How can an antibody grip a surface where acidic side chains lie among exposed methionines and aromatic rings? It must cover the nonpolar patches without stranding the charges beside them. This site on the bacterial molybdopterin synthase catalytic subunit poses that problem. All structures and binding effects here are computed, not measured.

Target: MTIKICDVAFEPFSEIQTFQNALALNGKFGATSIFIGTMRDFNDGDDVQAMMLEHYDGMTQKQLTKMVTTTKSKWQILDFLIVHRIGEILPNEPIVLVAVWSAHRNEAFEACRYLMEELKANAPFWKLEKLATNQNRWVSKF

Starting antibody Fv: VH: QVQLVQSGAEVKKPGASVKVSCKAFGYNFLRYLIHWVRQAPGQGLEWVGWITPRAGMTRYAQKFQGRVTMTRDTSISTAYMELSRLRSDDTAVYYCARTSFIKTSGDQSWGQGTMVTVSS VL: DIQMTQSPSSVSASVGDRVTIACQASQYIGNYLNWYQQRPGKAPQLLIYAASSLRSGVPSRFSGSGSGTDFTLTINSLQPEDFATYYCQQNPQREWTFGGGTKLEIK

This is the structural model for those sequences.
């Protein structure tokens, strides 16, 4: 199980390739499902020039671990990779990578979707957006 | 090897502005925030705000809103803090400090400080 | 709006003494608490981060403890170079607030 939080830009396709090469599961996986979330240059009808993405370090790792444990209890998966960016992010930069390897396609699709929906709903990330008007907008869960 | 070198001391009259520079050496300027902190003579430390290097996002202490502007020039790895409408109680040493985006990191460095004296 | 209350404001002590400095946050800050040493005419220097982690190169006679709202810096067996001012600082939201400082003077 690999969950990686990073404060620098990452290359999703390189991360997937490196992780897959190290799996030692040749011939065992028949499906890989991949989600890459990227920063858009708009949000809520506004042009967004950058964002600052924050998290609570210990709590974020716990939430990710719980999501993975739940996912493994629901579907037969072989392995997965989660990479999540924090810090200063610009448009077109990757924010999140979720990749799931399984023997069959249904498990890969279902587990990958579940992980992404849980990250979107429950992971304790907060963001500050810089708008084209040079105003800052704090976007957080209450 | 990490070093932050600040501009020299300044003497200003009330109502003027001052712009302090902080030039970075020995690290990737784009990977760290710059905080500004001041210290009036004989007093404690007071946070002014921070700026991000790539997009220039800023956050200022409420006390300084409307009077402070932080900028940076990534081509010369330099951060700036400008304080306007100066008053005598702005007399202080102004420090820049770089910090990690990881809040529990010990990776931190301070500039030598810039004395700003505001007197009539 | 997190306030940091630091005590005492000053301490007179001798070389070899053990000194304890307290810092209290007005609300829960977890372990997002740093300790700094500042010598006269010099910039502050980070001693301890994440409440209890010693920065590389800081002597082991310095230690930090606590979590949540109550924190302590302890200096065992004071040395002449330890006479300085010490500050605590919170950063759970990156909006730094410093304690009022503790001046450690030679007796």
């Amino acid at each position: 199980m690999t969950i990686k939080i990073c404060d620098v830009a990452f290359e999703p396709f390189s991360e997937i390739q490196t992780f897959q090469n190290a799996l030692a599961l040749n011939g065992k996986f028949g499906a890989t499902s991949i989600f890459i979330g990227t920063m858009r240059d708009f949000n809520d009808g506004d042009d967004v020039q950058a964002m600052m993405l924050e998290h609570y370090d210990g709590m974020t790792q716990k939430q990710l671990t719980k999501m993975v444990t739940t996912t493994k209890s629901k579907w037969q998966i072989l392995d997965f990779l989660i990479v999540h960016r924090i810090g200063e992010i610009l448009p077109n930069e990757p924010i999140v990578l979720v990749a799931v390897w399984s023997a069959h396609r249904n498990e890969a699709f279902e587990a990958c979707r579940y992980l992404m929906e849980e990250l979107k709903a429950n992971a304790p990330f907060w963001k500050l957006e810089k708008l084209a008007t040079n105003q800052n907008r704090w976007v957080s869960k209450f | 090897q990490v070093q932050l070198v600040q501009s020299g001391a300044e003497v200003k009259k009330p109502g003027a502005s001052v712009k302090v520079s902080c030039k970075a050496f020995g690290y990737n300027f784009l990977r760290y925030l710059i905080h500004w902190v001041r210290q009036a003579p004989g007093q404690g430390l007071e946070w002014v705000g921070w700026i991000t290097p790539r997009a220039g996002m800023t956050r200022y202490a409420q006390k300084f809103q409307g009077r402070v502007t932080m900028t940076r020039d990534t081509s010369i790895s330099t951060a700036y803090m400008e304080l306007s409408r100066l008053r005598s109680d702005d007399t202080a040493v102004y420090y820049c400090a770089r910090t990690s985006f990881i809040k529990t990191s010990g990776d931190q460095s301070w500039g030598q400080g810039t004395m700003v004296t505001v007197s009539s | 709006d997190i306030q940091m209350t630091q005590s005492p404001s000053s301490v007179s002590a001798s070389v070899g003494d053990r000194v304890t400095i307290a810092c209290q946050a007005s609300q829960y800050i977890g372990n997002y608490l740093n300790w700094y040493q500042q010598r006269p005419g010099k910039a502050p220097q980070l001693l301890i981060y994440a409440a209890s982690s010693l920065r590389s190169g800081v002597p082991s006679r310095f230690s930090g403890s606590g979590s949540g709202t109550d924190f302590t810096l302890t200096i065992n067996s004071l040395q002449p170079e330890d006479f300085a001012t010490y500050y605590c600082q919170q950063n759970p939201q990156r909006e730094w607030t410093f304690g009022g400082g503790t001046k450690l003077e030679i007796k």

H: and L: mark the antibody's heavy and light chains, each numbered sequentially; unprefixed residues are the target's. Each mutant is built on and compared with the parent, the best design so far.

## Mutant 1

Q: What follows from I to M at position H:34, M to L at H:57, Y to R at L:32 and S to N at L:53?

A: Predicted binding is reduced. Leucine at H:57 no longer reaches A50, and L:R32 still rests against Y56 but lacks tyrosine's hydrogen bond to the D57 backbone. The other two positions make no lasting contact.

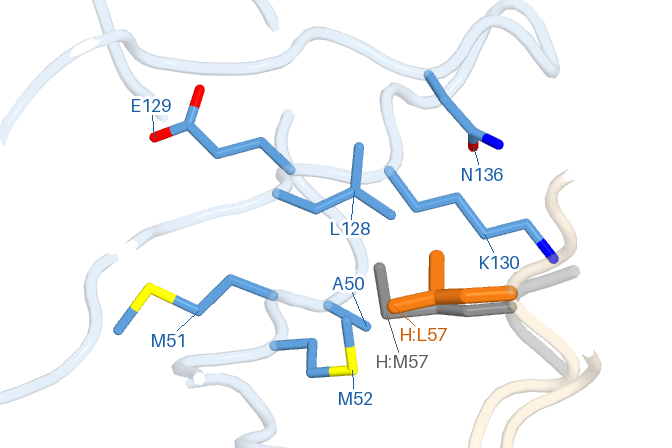
M to L at position H:57 near A50, M52 and L128, with the old side chain gray, the new orange and the target blue. Throughout, dashed lines are the polar contacts of just the one model drawn; the text goes by what most predictions agree on, which may be fewer bonds.

## Mutant 2

Q: What about R to S at position H:54 with Y to Q at L:32?

A: This is a much poorer predicted binder, with no reliable placement. Serine cannot reproduce arginine's salt bridge to E93, and glutamine offers Y56 no ring; either loss may matter.

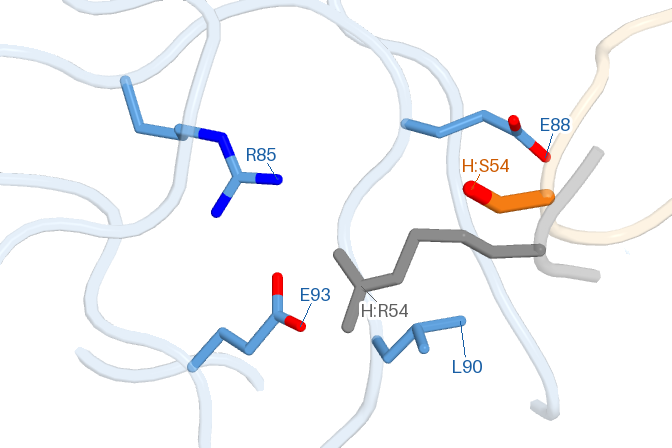
R to S at position H:54, near E88, L90 and E93.

## Mutant 3

Q: How do R to N at position H:54, I to H at H:102, T to Y at H:104 and R to M at L:94 fare?

A: The modelled interaction gets weaker. Removing the arginines removes salt bridges to E93 and E54, plausibly costly on an acidic surface. H:N54 only grazes E88 and L90, and H:104 loses its hydrogen bond to D57.

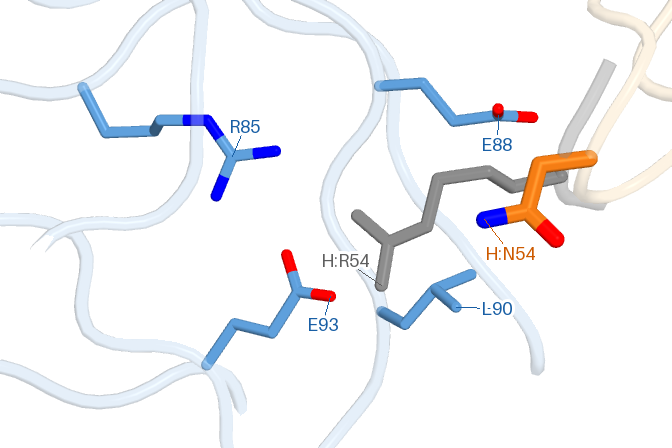
R to N at position H:54, near E88, L90 and E93.

## Mutant 4

Q: What happens with K to P at position H:103, Y to G at L:32 and R to Q at L:94?

A: The mutant is less likely to bind, by the model. Both salt bridges to E54 disappear, and glycine loses tyrosine's hold on Y56 and D57. New backbone hydrogen bonds to E54 apparently cannot compensate.

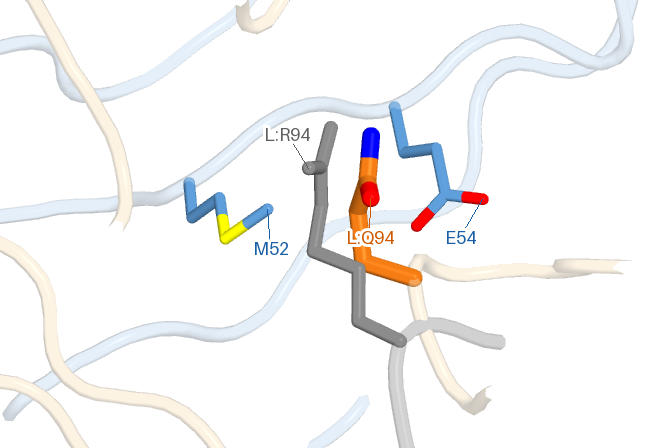
R to Q at position L:94, beside M52 and E54.

## Mutant 5

Q: What comes of W to T at position H:50, M to F at H:57, R to I at H:59 and G to F at L:30?

A: Predicted binding falls. H:F57 keeps methionine's contacts and adds E129 and N136, but the other three positions lose their glancing contacts. Hydrogen bonds to D57 vanish elsewhere, perhaps outweighing the extra packing.

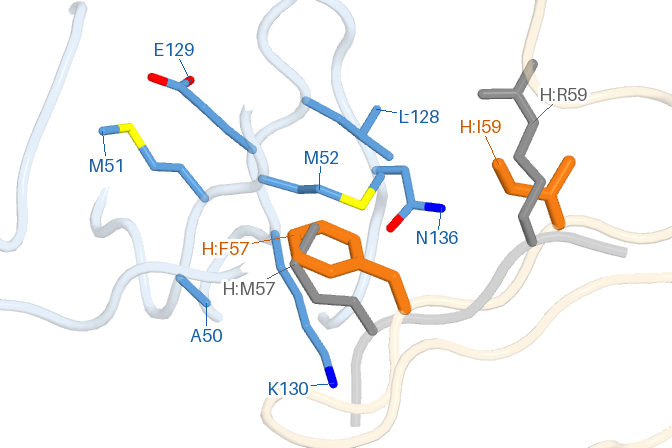
M to F at position H:57 and R to I at H:59, near M52, L128 and N136.

## Mutant 6

Q: What about I to S at position H:102, T to G at H:104 and R to K at L:94?

A: Predicted binding is improved, and this becomes the parent. H:102 trades packing against D7 for a hydrogen bond to H55, while H:F101 pairs backbone to backbone with H55. Smaller residues may let CDR-H3 settle along this stretch, offsetting lost bonds to E54 and D57.

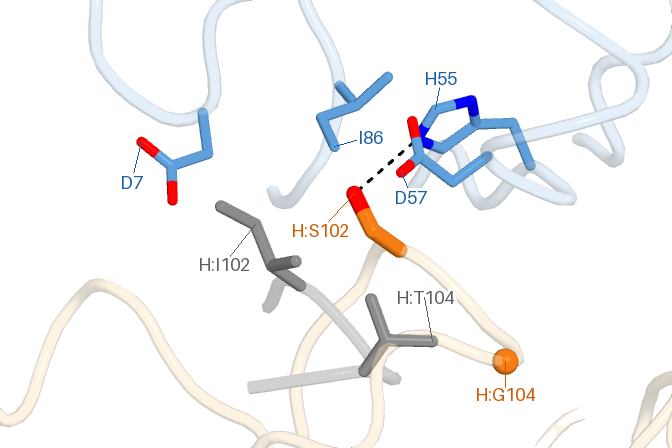
I to S at position H:102 and T to G at H:104, with D7, H55 and D57.

## Mutant 7

Q: How do W to M at position H:50 and Q to P at L:93 fare?

A: The modelled interaction gets stronger, so both are kept. H:M50 retains contact with M52 but leaves L128, L:P93 touches W138 as well as W126, and H:K103 regains its salt bridge to E54. Proline's nonpolar ring may suit the tryptophans, though neither mutation is tested alone.

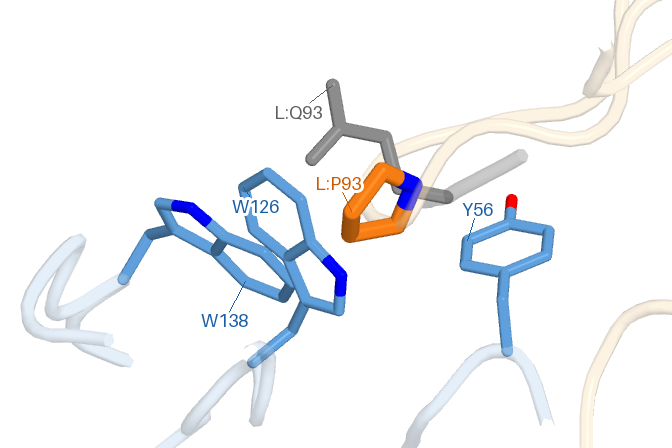
Q to P at position L:93, near W126 and W138.

## Mutant 8

Q: What follows from K to P at position H:103 and P to Q at L:93?

A: Predicted binding is greatly reduced. H:103 loses its E54 salt bridge and its backbone hydrogen bonds with H55 and D57, probably in part because proline has no amide hydrogen. L:Q93 gives up the packing against both tryptophans.

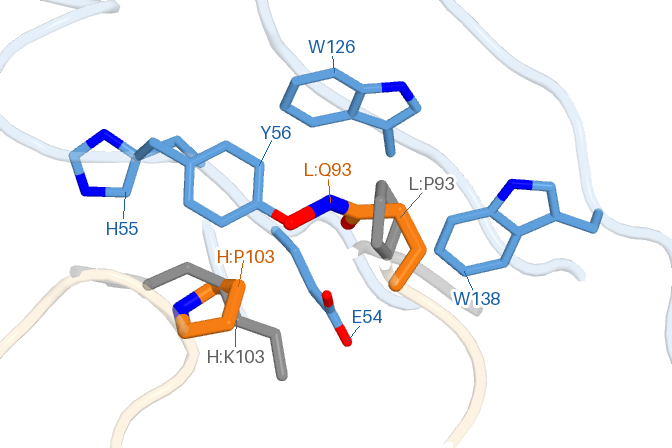
K to P at position H:103 and P to Q at L:93, with E54, H55, W126 and W138.

## Mutant 9

Q: What happens with A to V at position H:55, G to P at H:104 and N to G at L:91?

A: The result is a poorer predicted binder. Valine adds packing against A50 and E88, and proline against Y56. However, hydrogen bonds from H:55 to K130 and from L:91 to Y56 are lost, which may cost more.

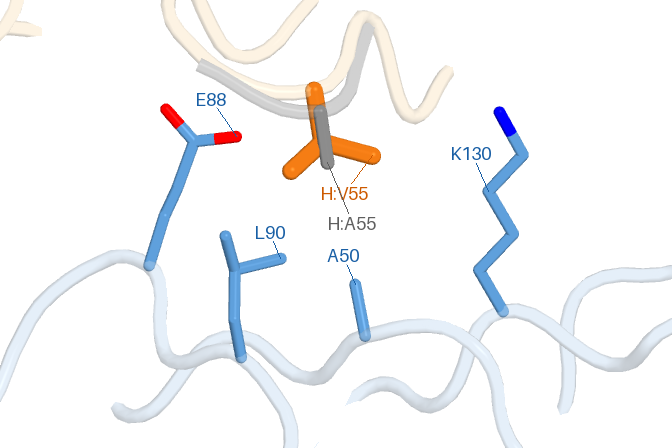
A to V at position H:55, near A50, E88 and K130.

## Mutant 10

Q: What about T to N at position H:52, M to V at H:57 and K to F at H:103?

A: By the model, binding is far less likely, and no dependable pose emerges. The parent's residues bond to E88, fill the patch around M52 and L128, and pair with E54, respectively, so several anchors may be disturbed together.

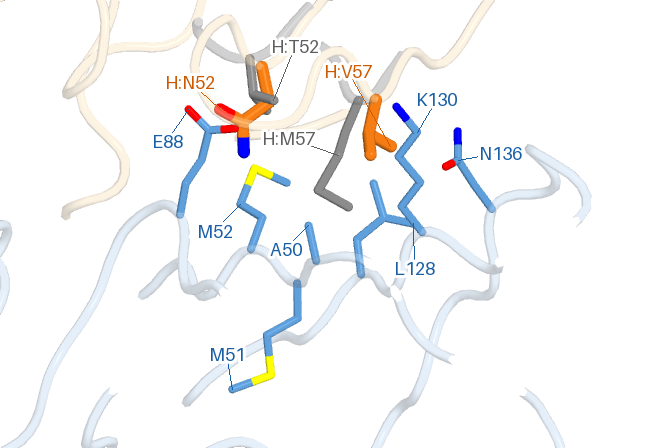
M to V at position H:57 and T to N at H:52, overlaid on the parent's pose near M52, E88 and L128.

## Mutant 11

Q: What comes of R to L at position H:31, T to R at H:52, T to N at H:58 and S to A at H:102?

A: The modelled interaction gets much weaker, and its geometry is uncertain. Leucine cannot keep the D7 salt bridge, nor alanine the side-chain bond to H55. Arginine may be too long for threonine's place beside E88, despite its complementary charge.

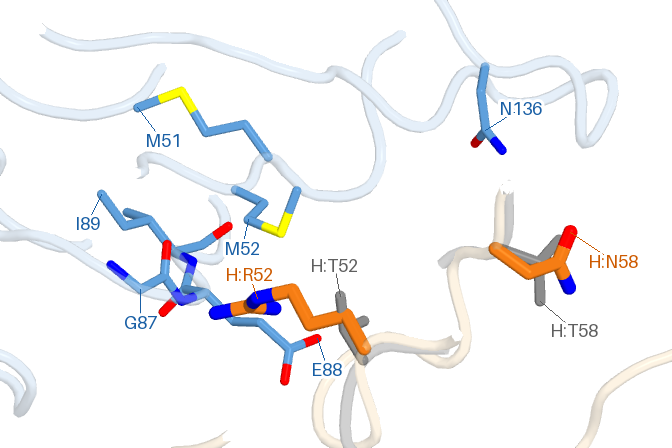
T to R at position H:52 and T to N at H:58, overlaid on the parent's pose near E88 and N136.

## Mutant 12

Q: How do K to L at position H:103, Y to F at L:32, N to D at L:91 and E to P at L:95 fare?

A: They give a better predicted binder, the new parent. H:L103 loses the E54 salt bridge but keeps lysine's packing and backbone bonds. L:F32 adds W126 to its contacts with Y56 and M59, and L:P92 now meets Y56 and W126. This nonpolar cluster may outweigh placing acidic L:D91 near E54. L:95 stays off the interface.

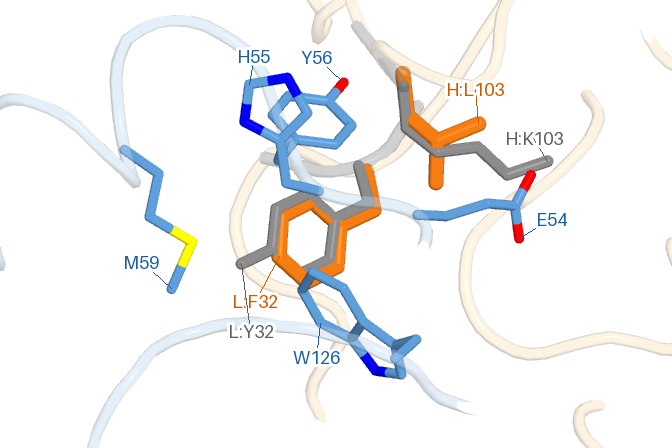
K to L at position H:103 and Y to F at L:32, with E54, Y56, M59 and W126.

## Mutant 13

Q: What follows from R to D at position H:54, M to D at H:57, G to F at H:104 and A to W at L:50?

A: Predicted binding drops sharply, leaving no trustworthy pose. One aspartate would face E88 and E93, and the other methionine's largely nonpolar patch. The new rings may also crowd Y56.

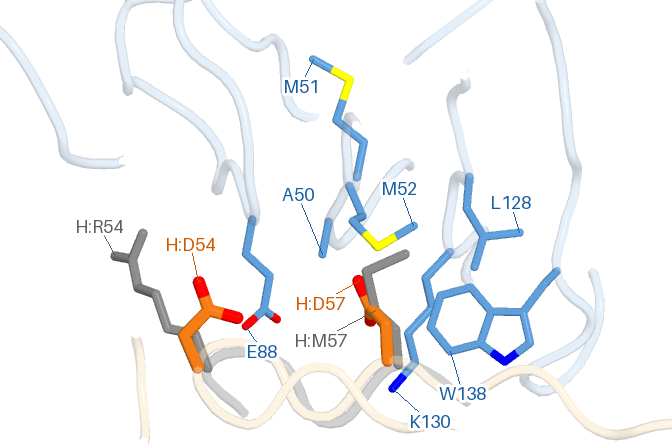
M to D at position H:57 and R to D at H:54, overlaid on the parent's pose near M52, E88 and L128.

## Mutant 14

Q: What about R to I at position H:31, T to K at H:52, F to A at H:101 and P to W at L:92?

A: This mutant is far less likely to bind, by the model, which cannot place it reliably. Possible causes include losing the D7 salt bridge, threonine's bond to E88, and the ring covering M52 and G87.

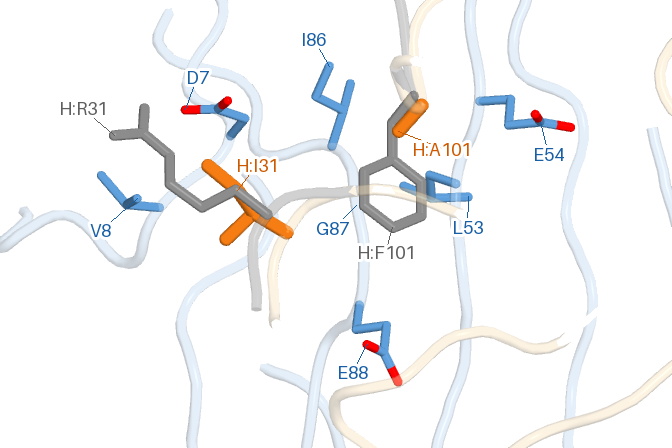
F to A at position H:101 and R to I at H:31, overlaid on the parent's pose near D7, G87 and E88.

## Mutant 15

Q: What happens with R to I at position H:31, P to M at H:53, L to D at H:103 and F to E at L:32?

A: The modelled interaction weakens. H:I31 keeps V8 but loses D7, and L:E32 keeps Y56 but loses M59 and W126. H:D103 preserves the backbone bonds, yet probably repels nearby E54.

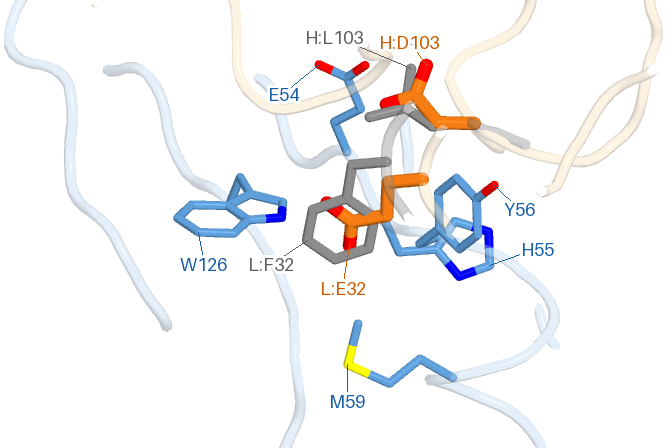
L to D at position H:103 and F to E at L:32, with E54, Y56, M59 and W126.

## Mutant 16

Q: What comes of A to F at position H:55, L to H at H:103 and L to I at L:33?

A: Predicted binding is reduced. H:F55 gains packing around E88 and H:H103 hydrogen-bonds to E54, so the new contacts do not explain the result. The cost may lie elsewhere, as H:L33 and H:M50 both leave M52.

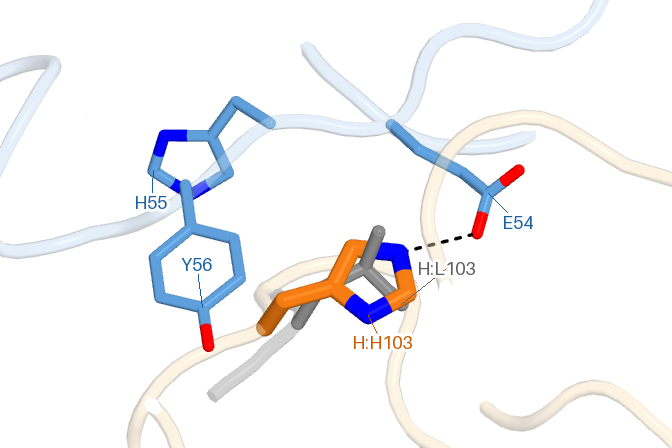
L to H at position H:103, beside E54, H55 and Y56.

## What the predictions favor

Mutant 12 is the best overall, carrying its own mutations and those of mutants 6 and 7. It is a far better predicted binder than the start, with a confidently modelled interface.

Final design: VH: QVQLVQSGAEVKKPGASVKVSCKAFGYNFLRYLIHWVRQAPGQGLEWVGMITPRAGMTRYAQKFQGRVTMTRDTSISTAYMELSRLRSDDTAVYYCARTSFSLGSGDQSWGQGTMVTVSS VL: DIQMTQSPSSVSASVGDRVTIACQASQYIGNFLNWYQQRPGKAPQLLIYAASSLRSGVPSRFSGSGSGTDFTLTINSLQPEDFATYYCQQDPPKPWTFGGGTKLEIK

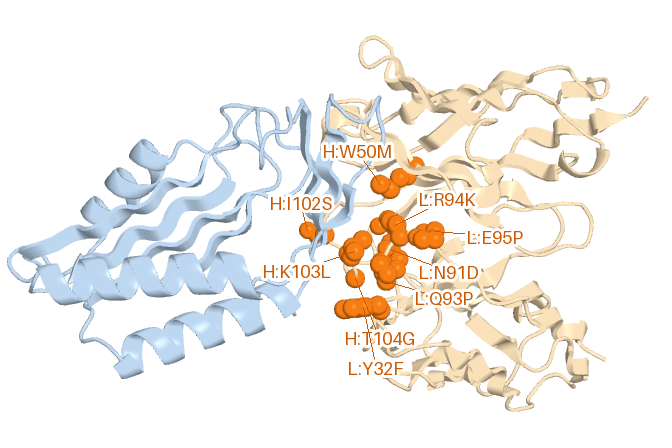
The final complex, with the target pale blue, the antibody pale orange and side chains that differ from the start as orange spheres.

Because mutations came in groups, individual preferences are inferences. The predictions favor arginines at H:31 and H:54 for D7 and E93, lysine at L:94 for E54, and a small hydroxyl-bearing threonine at H:52 for E88. Nonpolar patches suit methionines at H:50 and H:57 and phenylalanine at H:101 around M52, with L:F32 and L:P92 against Y56 and W126. CDR-H3 does best with small residues at H:102 and H:104, and leucine or lysine at H:103, whose backbone pairs with H55 and D57.

They disfavor proline at H:103, acids at H:54, H:57, H:103 or L:32, long side chains at H:52, and added bulk that displaces existing hydrogen bonds.